# Designing a minibinder for methylmalonyl-CoA epimerase

How do you grip a surface where charged and greasy side chains sit side by side? On methylmalonyl-CoA epimerase, this site combines a helix rich in arginine and lysine, an acidic loop, and nonpolar residues on neighboring strands and loops. A binder has to cover hydrocarbon without stranding charges away from water. All structures and outcomes here come from computer prediction, and none from a binding experiment.

Target sequence: MITGLDHVAIAVKNLEETVRLYETVLGLKAERIEPFPPQKVKVAIFRLGETKIELISPMSPESTVARFLEKRGEGLHHIAIQVDNLEETLEILKAKGVKLVDEKPRLGVEGVKVAFIHPKSMSGVLVELCQKH

Starting binder, 77 residues: MKKFTIKELEKFYKKSFLKIAKKMKKEGKTKKEIEKKLVDMINDLQTDPDFYELKDEKGEEYLLSMIQNALILNGIN

In silico complex, binder last:
């Protein structure tokens, strides 16, 4: 079952510049900035209570985020929703005929199990499901 | 949120593969290395919402043919 919003991910061209912008405008400090090699991105995390804003930028030209930026520019990339049991949730969605990008969990940022719902099933929005730990 | 036609997506991803293949050829990479990189990109792009629309419409065999065309058009043997 859905237990909350985990994060909103925003694709940006210059991570360091955007971190400074968000810190100035929102009065927050980035909790950490680190590479996430499996997706070939750098991630900066801003904690907002029980949820987060994740700024993501490509580390290499073959990153999917690089294709997104070239095609769509900077902006919202995906939303991530927490679930109490990811594998059970995936089976329920499959039974409902929901199209999935990931039929099996993969590892996401911070080692959390995740899976993406196909945007055709979510009105054009890329939605990530995150296993609550 | 901008919606892309299948033809626009084809053009965009063809251009992306051509550019990457050309760059790797200039770097002295072999055909096998370039082909592997482009296949890895297709696998990684499965989470890209626009690429997923192209894959869903055209199928994986078509996407792999785009790799072969990128190699041919760059004269990679």

Each round mutates the binder and compares the variant with the parent sequence, the best design up to that point.

## Round 1: Tyr13Trp/Asp50Gln

Binder Tyr13 rests against target Arg67 and Lys71, while Asp50 forms salt bridges with target Lys71 and Arg72. The predicted effect of the pair on binding is strongly negative.

The variant has no reliable placement, so its contacts can't be read. Removing a negative charge beside two positive ones is a plausible cause, though the larger tryptophan could also fit poorly.

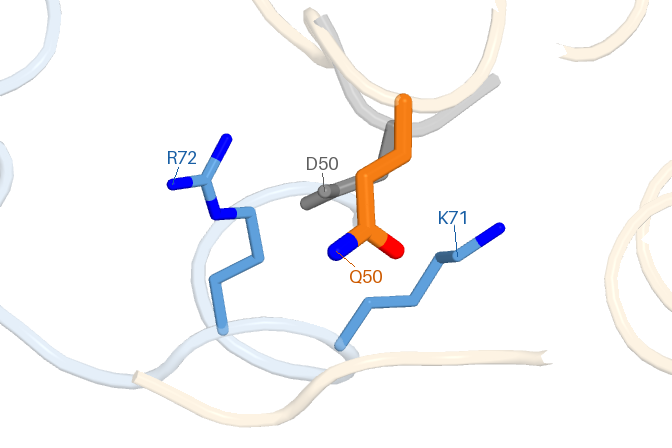
Asp50Gln beside target Lys71 and Arg72, with the old side chain gray, the new one orange and target residues blue. Only one of the repeated predictions is pictured each time, with dashes for its possible hydrogen bonds; the discussion ignores those that don't recur across predictions.

## Round 2: Phe12Glu/Thr47Ile

Binder Phe12 lies across target Arg67, Glu70 and Lys71, and Thr47 touches target Phe116. The modelled interaction with this variant suffers badly.

Again, no dependable complex emerges. Long charged side chains have hydrocarbon stems that a ring can cover. Glutamate probably gives up that packing and brings a like charge near target Glu70, but Thr47Ile may share the blame.

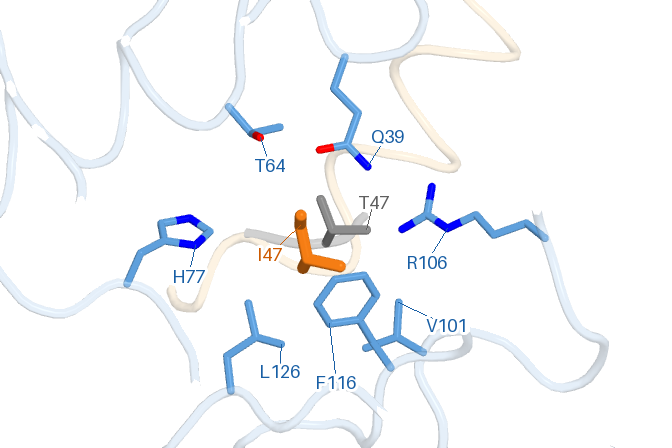
Thr47Ile with surrounding target residues, including Val101, Phe116 and Leu126.

## Round 3: Lys23Glu/Lys37Ile

Binder Lys23 has no consistent target contact, whereas Lys37 packs against target Glu62 and pairs with its charge. Together, these mutations are predicted to help binding.

Ile37 keeps the packing without the salt bridge, Glu23 grazes target Pro61, and binder Ile20 now settles against that proline too. A snugger fit on this loop may outweigh an exposed ion pair. Both mutations enter the parent sequence.

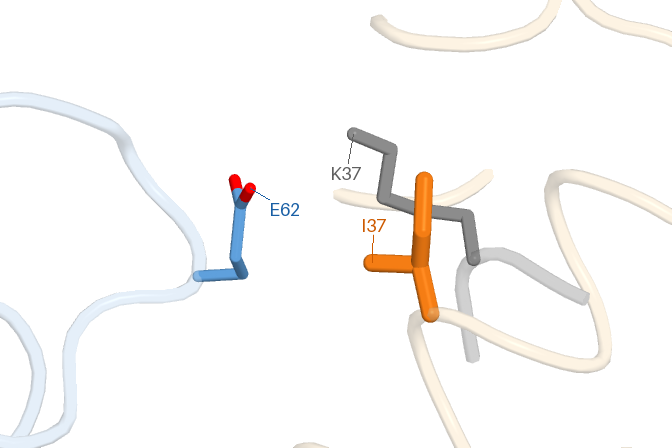
Lys37Ile next to target Glu62.

## Round 4: Met41Ile/Thr47Val

In the new parent, Met41 touches target Glu62 and Arg67, and Thr47 sits against target Val101, Phe116 and Leu126. The computed effect on binding is negative.

Ile41 retains only Glu62, Val47 retains only Phe116, and binder Ile20 loses target Pro61. Both replacements are hydrophobic, yet the packing thins out, which suggests that shape matters more than greasiness alone.

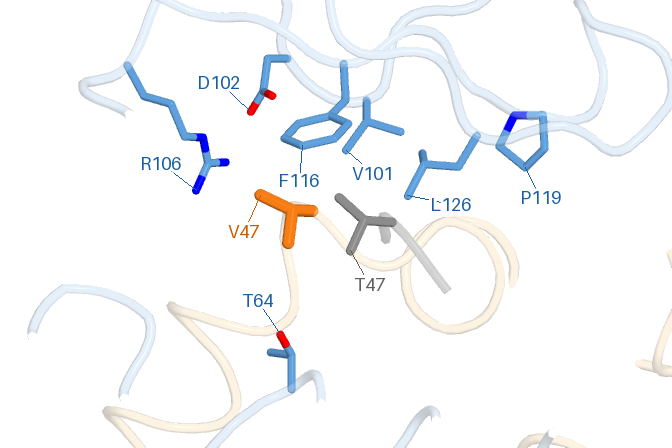
Thr47Val with nearby target residues, including Val101, Phe116 and Leu126.

## Round 5: Lys2Leu/Phe4Gln

Near the binder's N-terminus, Lys2 makes a backbone hydrogen bond to target Arg72, and Phe4 covers target Lys71 and Arg72. The predicted interaction suffers with this variant.

Leu2 only brushes Arg72, and Gln4 hydrogen-bonds to Lys71. Salt bridges from binder Lys19 to target Glu70 and from binder Asp48 to target Lys71 also disappear. The new hydrogen bond apparently can't repay these losses.

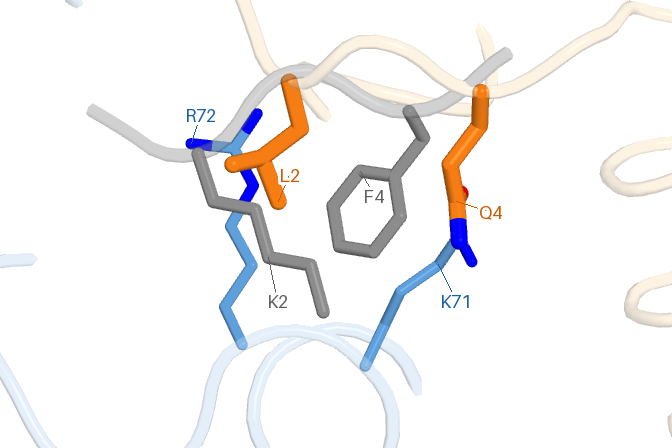
Phe4Gln and Lys2Leu beside target Lys71 and Arg72.

## Round 6: Met1Leu/Phe12Leu

Binder Met1 leans on target Arg72, and Phe12 spans target Arg67, Glu70 and Lys71. This pair is expected to hurt binding.

Leu1 hardly reaches Arg72, Leu12 packs only against Lys71, and binder Lys19 loses its bridge to Glu70. Leucine likely lacks both the reach of methionine and the broad face of phenylalanine.

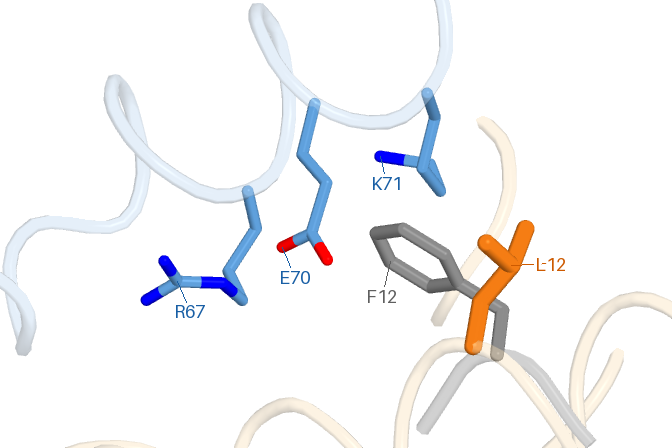
Phe12Leu with target Arg67, Glu70 and Lys71.

## Round 7: Pro49Tyr/Tyr52Leu

Binder Pro49, in a loop, contacts target Phe68, while Tyr52, on the third helix, lies against target His118, Pro119 and Lys120. The predicted effect on binding is about neutral.

Tyr49 packs against target Pro119 and Gly124 instead, and Leu52 keeps His118 and Pro119. Binder Lys19 loses target Glu70, and binder Met41 loses target Arg67. Gains and losses may simply cancel, and the parent sequence stays.

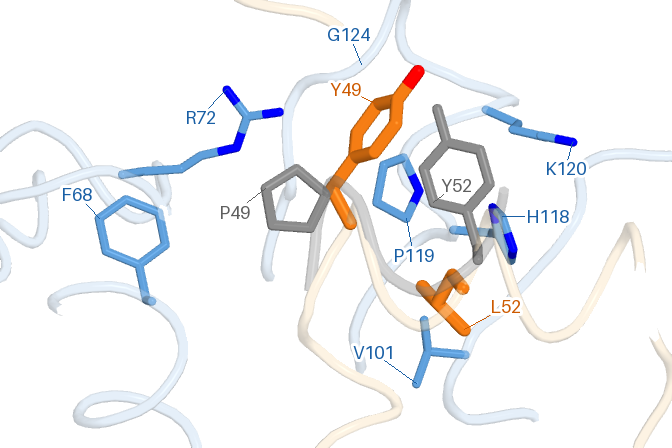
Tyr52Leu and Pro49Tyr near target Phe68, His118, Pro119, Lys120 and Gly124.

## Round 8: Phe12Asp/Asp48Leu

Binder Phe12 covers the target helix, where Asp48 forms a salt bridge with target Lys71. The computed interaction with this variant suffers severely.

No trustworthy binding geometry is found. Removing a ring and a charge partner from around the same lysine is probably too much, although their separate costs are unknown.

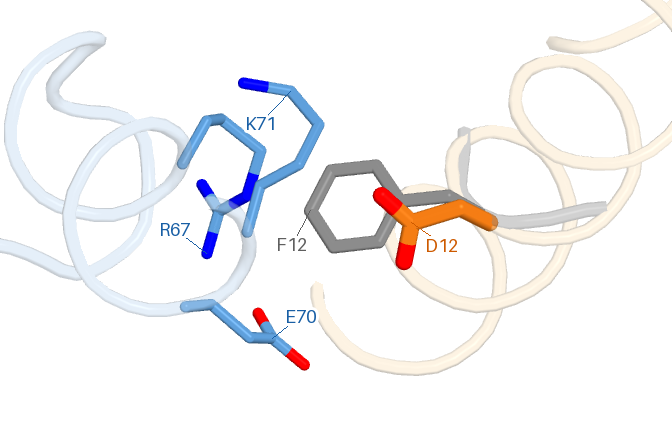
Phe12Asp with target Arg67, Glu70 and Lys71, the variant overlaid on the parent's pose.

## Round 9: Met41Leu/Gln68Glu

Binder Met41 touches target Glu62 and Arg67, while binder Gln68, on the fourth helix, has no lasting target contact. The pair is predicted to help binding.

Leu41 packs against target Glu62 and Thr64, and binder Asp44 loses a salt bridge to target Lys40. Leucine branches farther from the backbone than the isoleucine of round 4 and may fit better. Glu68 still makes no steady contact, but its charge could contribute. Both mutations carry forward.

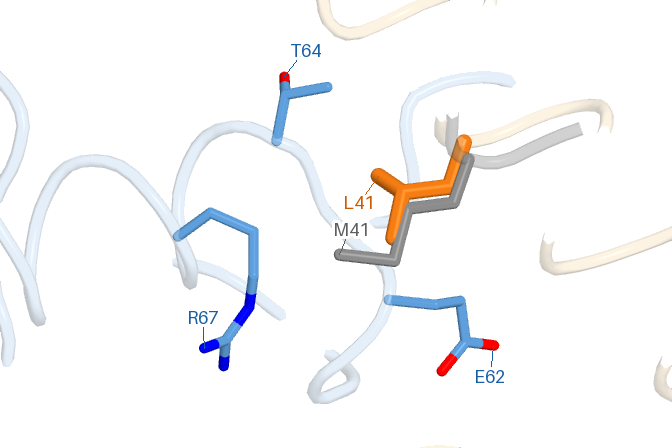
Met41Leu beside target Glu62, Thr64 and Arg67.

## Round 10: Ile20Thr/Tyr52Phe

Binder Ile20 now packs against target Pro61, Glu62 and Arg67, and Tyr52 against target His118, Pro119 and Lys120. The modelled effect on binding is strongly negative.

Thr20 trades its packing for a hydrogen bond to Arg67, and Phe52 keeps only His118. Binder Pro49 gains target Pro119, but binder Lys19, Leu41 and Gln46 lose target Glu70, Thr64 and Val101, respectively. A smaller, polar residue at 20 may loosen the wider interface.

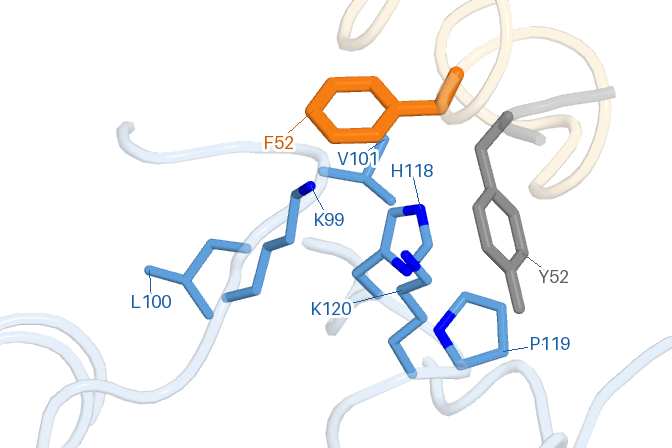
Tyr52Phe with nearby target residues, including His118, Pro119 and Lys120.

## Round 11: Tyr13His/Gln46Arg

Binder Tyr13 rests on target Lys71, and Gln46 on target Val101. The predicted interaction suffers heavily with this variant.

Its position on the target is too uncertain to assign contacts. Histidine offers less ring surface, and arginine adds positive charge to an already basic neighborhood, so either could be responsible.

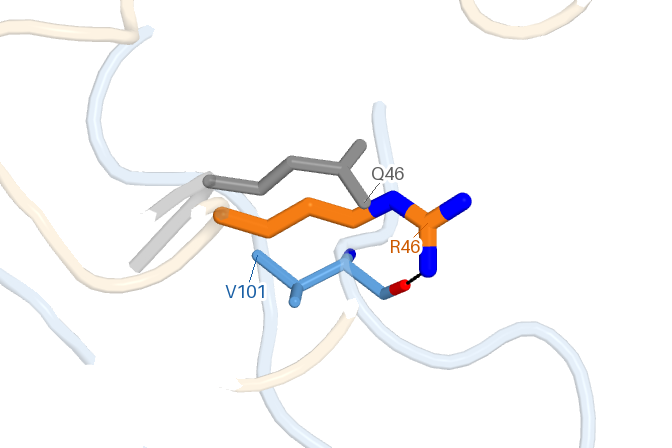
Gln46Arg near target Val101.

## Round 12: Leu41Gln/Tyr52Phe

Binder Leu41 sits against target Glu62 and Thr64, with Tyr52 on the target's His118 to Lys120 stretch. These mutations are expected to hurt binding.

Gln41 hydrogen-bonds to target Arg67 and the Glu62 backbone, and binder Tyr13 gains a hydrogen bond to target Lys71. Phe52 keeps tyrosine's partners this time, which casts suspicion on the lost packing at 41. Polar groups must shed water to pair up, so added hydrogen bonds needn't pay.

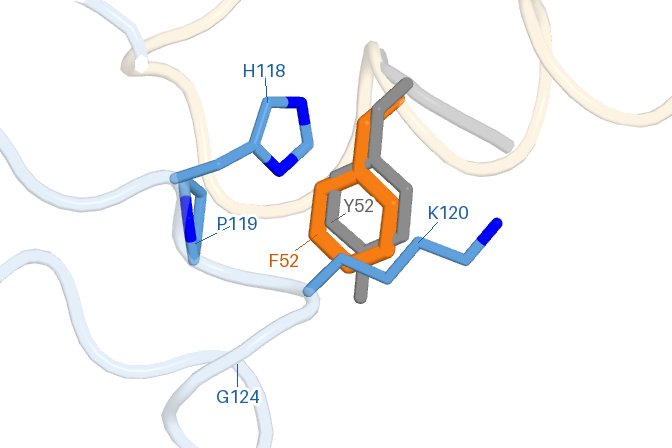
Tyr52Phe beside target His118, Pro119, Lys120 and Gly124.

## Round 13: Phe4Tyr/Tyr52His

Binder Phe4 covers target Lys71 and Arg72, and Tyr52 meets target His118, Pro119 and Lys120. The computed effect on binding is strongly negative.

Tyr4 packs on Lys71 and hydrogen-bonds to its backbone but lets go of Arg72. His52 keeps the same neighbors, while binder Lys19 loses target Glu70. Both rings become more polar, but these modest contact changes don't explain so large a drop.

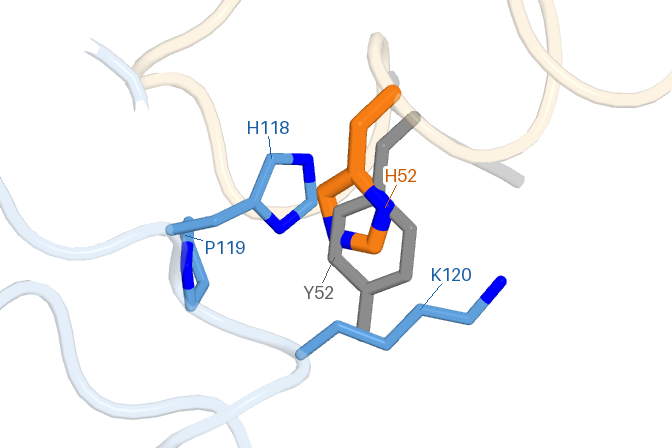
Tyr52His against target His118, Pro119 and Lys120.

## Round 14: Phe12Ile/Ser16Lys

Binder Phe12 lies over target Arg67, Glu70 and Lys71, and one turn along, Ser16 hydrogen-bonds to that arginine. The modelled interaction with this variant suffers greatly.

No convincing complex is predicted. Isoleucine probably can't match the ring's coverage, and lysine would put a long, positive side chain beside the target's arginine.

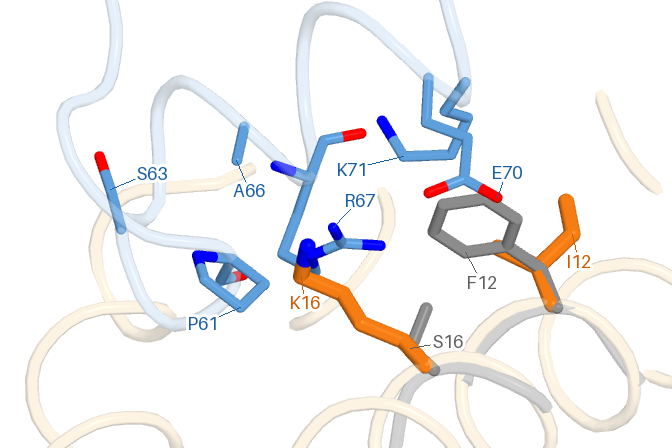
Phe12Ile and Ser16Lys near target Arg67, Glu70 and Lys71, the variant overlaid on the parent's pose.

## Round 15: Met1Trp/Asp44Glu

Binder Met1 contacts target Arg72, while Asp44 only skims target Thr64. The pair is predicted to help binding.

Trp1 packs against both Phe68 and Arg72 of the target, and Glu44 forms a salt bridge with target Arg106. The broad indole and glutamate's extra methylene each seem to reach a new partner, though their shares can't be separated. Both join the parent sequence.

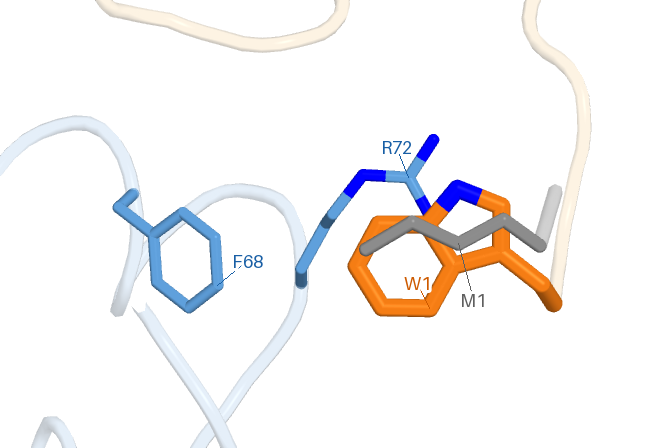
Met1Trp beside target Phe68 and Arg72.

## Round 16: Ser16Asp/Pro49Ala

Binder Ser16 touches and hydrogen-bonds to target Arg67, and Pro49 sits against target Phe68. The predicted effect on binding is strongly negative.

The variant can't be placed with confidence. Aspartate looks attractive beside arginine, but both charges have now fared badly at 16, so the spot may need something small and neutral. Alanine could also loosen the loop that proline stiffens.

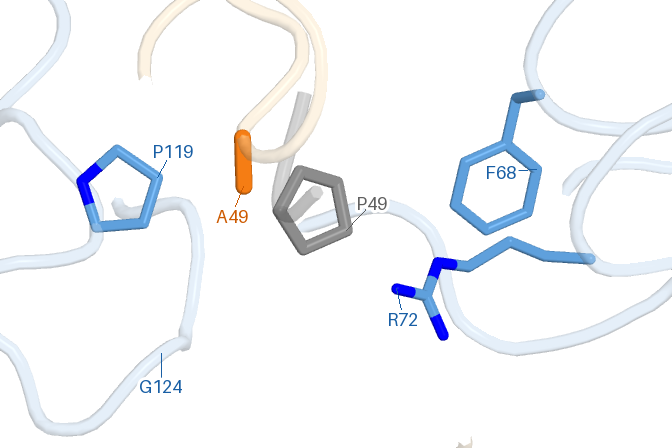
Pro49Ala with target Phe68, Arg72, Pro119 and Gly124.

## Round 17: Asp50Glu/Tyr52Met

Binder Asp50 packs against target Lys71 and bridges it and Arg72, while Tyr52 rests on target His118, Pro119 and Lys120. The computed interaction with this variant suffers badly.

The binder shifts position. Glu50 keeps both salt bridges, Met52 moves to target Val101, and Trp1 picks up target His77 and Pro119. Binder Tyr13 and Ser16 lose their packing on the target helix. The longer acid or the missing ring may pull the interface out of register.

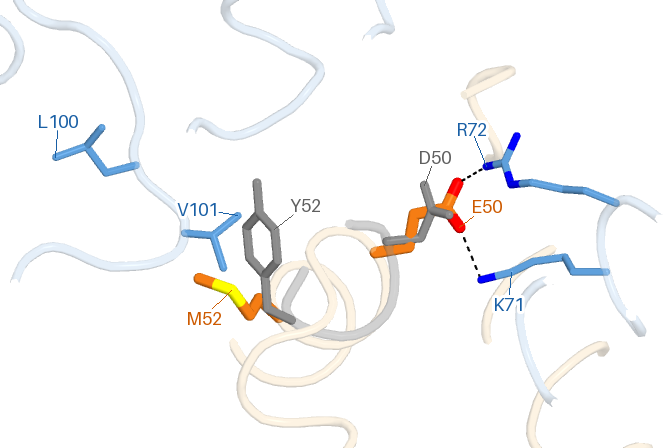
Tyr52Met and Asp50Glu with target Lys71, Arg72, Leu100 and Val101, the parent overlaid on the variant's pose.

## What this target wants

The best design comes from round 15 and carries Met1Trp/Lys23Glu/Lys37Ile/Met41Leu/Asp44Glu/Gln68Glu. Its interface is confidently modelled, and its predicted binding is far better than the starting design's.

Final sequence: WKKFTIKELEKFYKKSFLKIAKEMKKEGKTKKEIEKILVDLINELQTDPDFYELKDEKGEEYLLSMIENALILNGIN

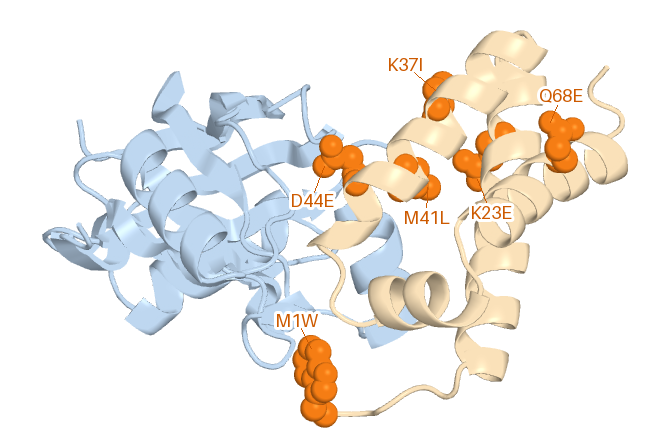
The final complex, with the target pale blue, the binder pale orange and side chains that differ from the start as orange spheres.

Because the mutations came in pairs, advice on any single position is an inference. The predictions favor aromatic cover for the target helix from Arg67 to Arg72, supplied by binder Trp1, Phe4, Phe12 and Tyr13. Every variant that replaces Phe12 falls behind. They also favor acids facing the target's positive charges: binder Asp48 and Asp50 at Lys71 and Arg72, Glu44 at Arg106, and Asp56 at Lys120.

Around target Pro61 to Thr64, the preference is for well-fitted aliphatic side chains, namely binder Ile20, Ile37, Leu41 and Leu45. Binder Thr47 suits the patch of target Val101, Phe116 and Leu126, and small, neutral Ser16 suits target Arg67. Binder Pro49 and Tyr52 are reasonable defaults, though one joint replacement is tolerated.

The predictions argue against charges at binder positions 12 and 16, against stripping the acids from around target Lys71, and against trading packing for hydrogen bonds at binder positions 4, 20 and 41.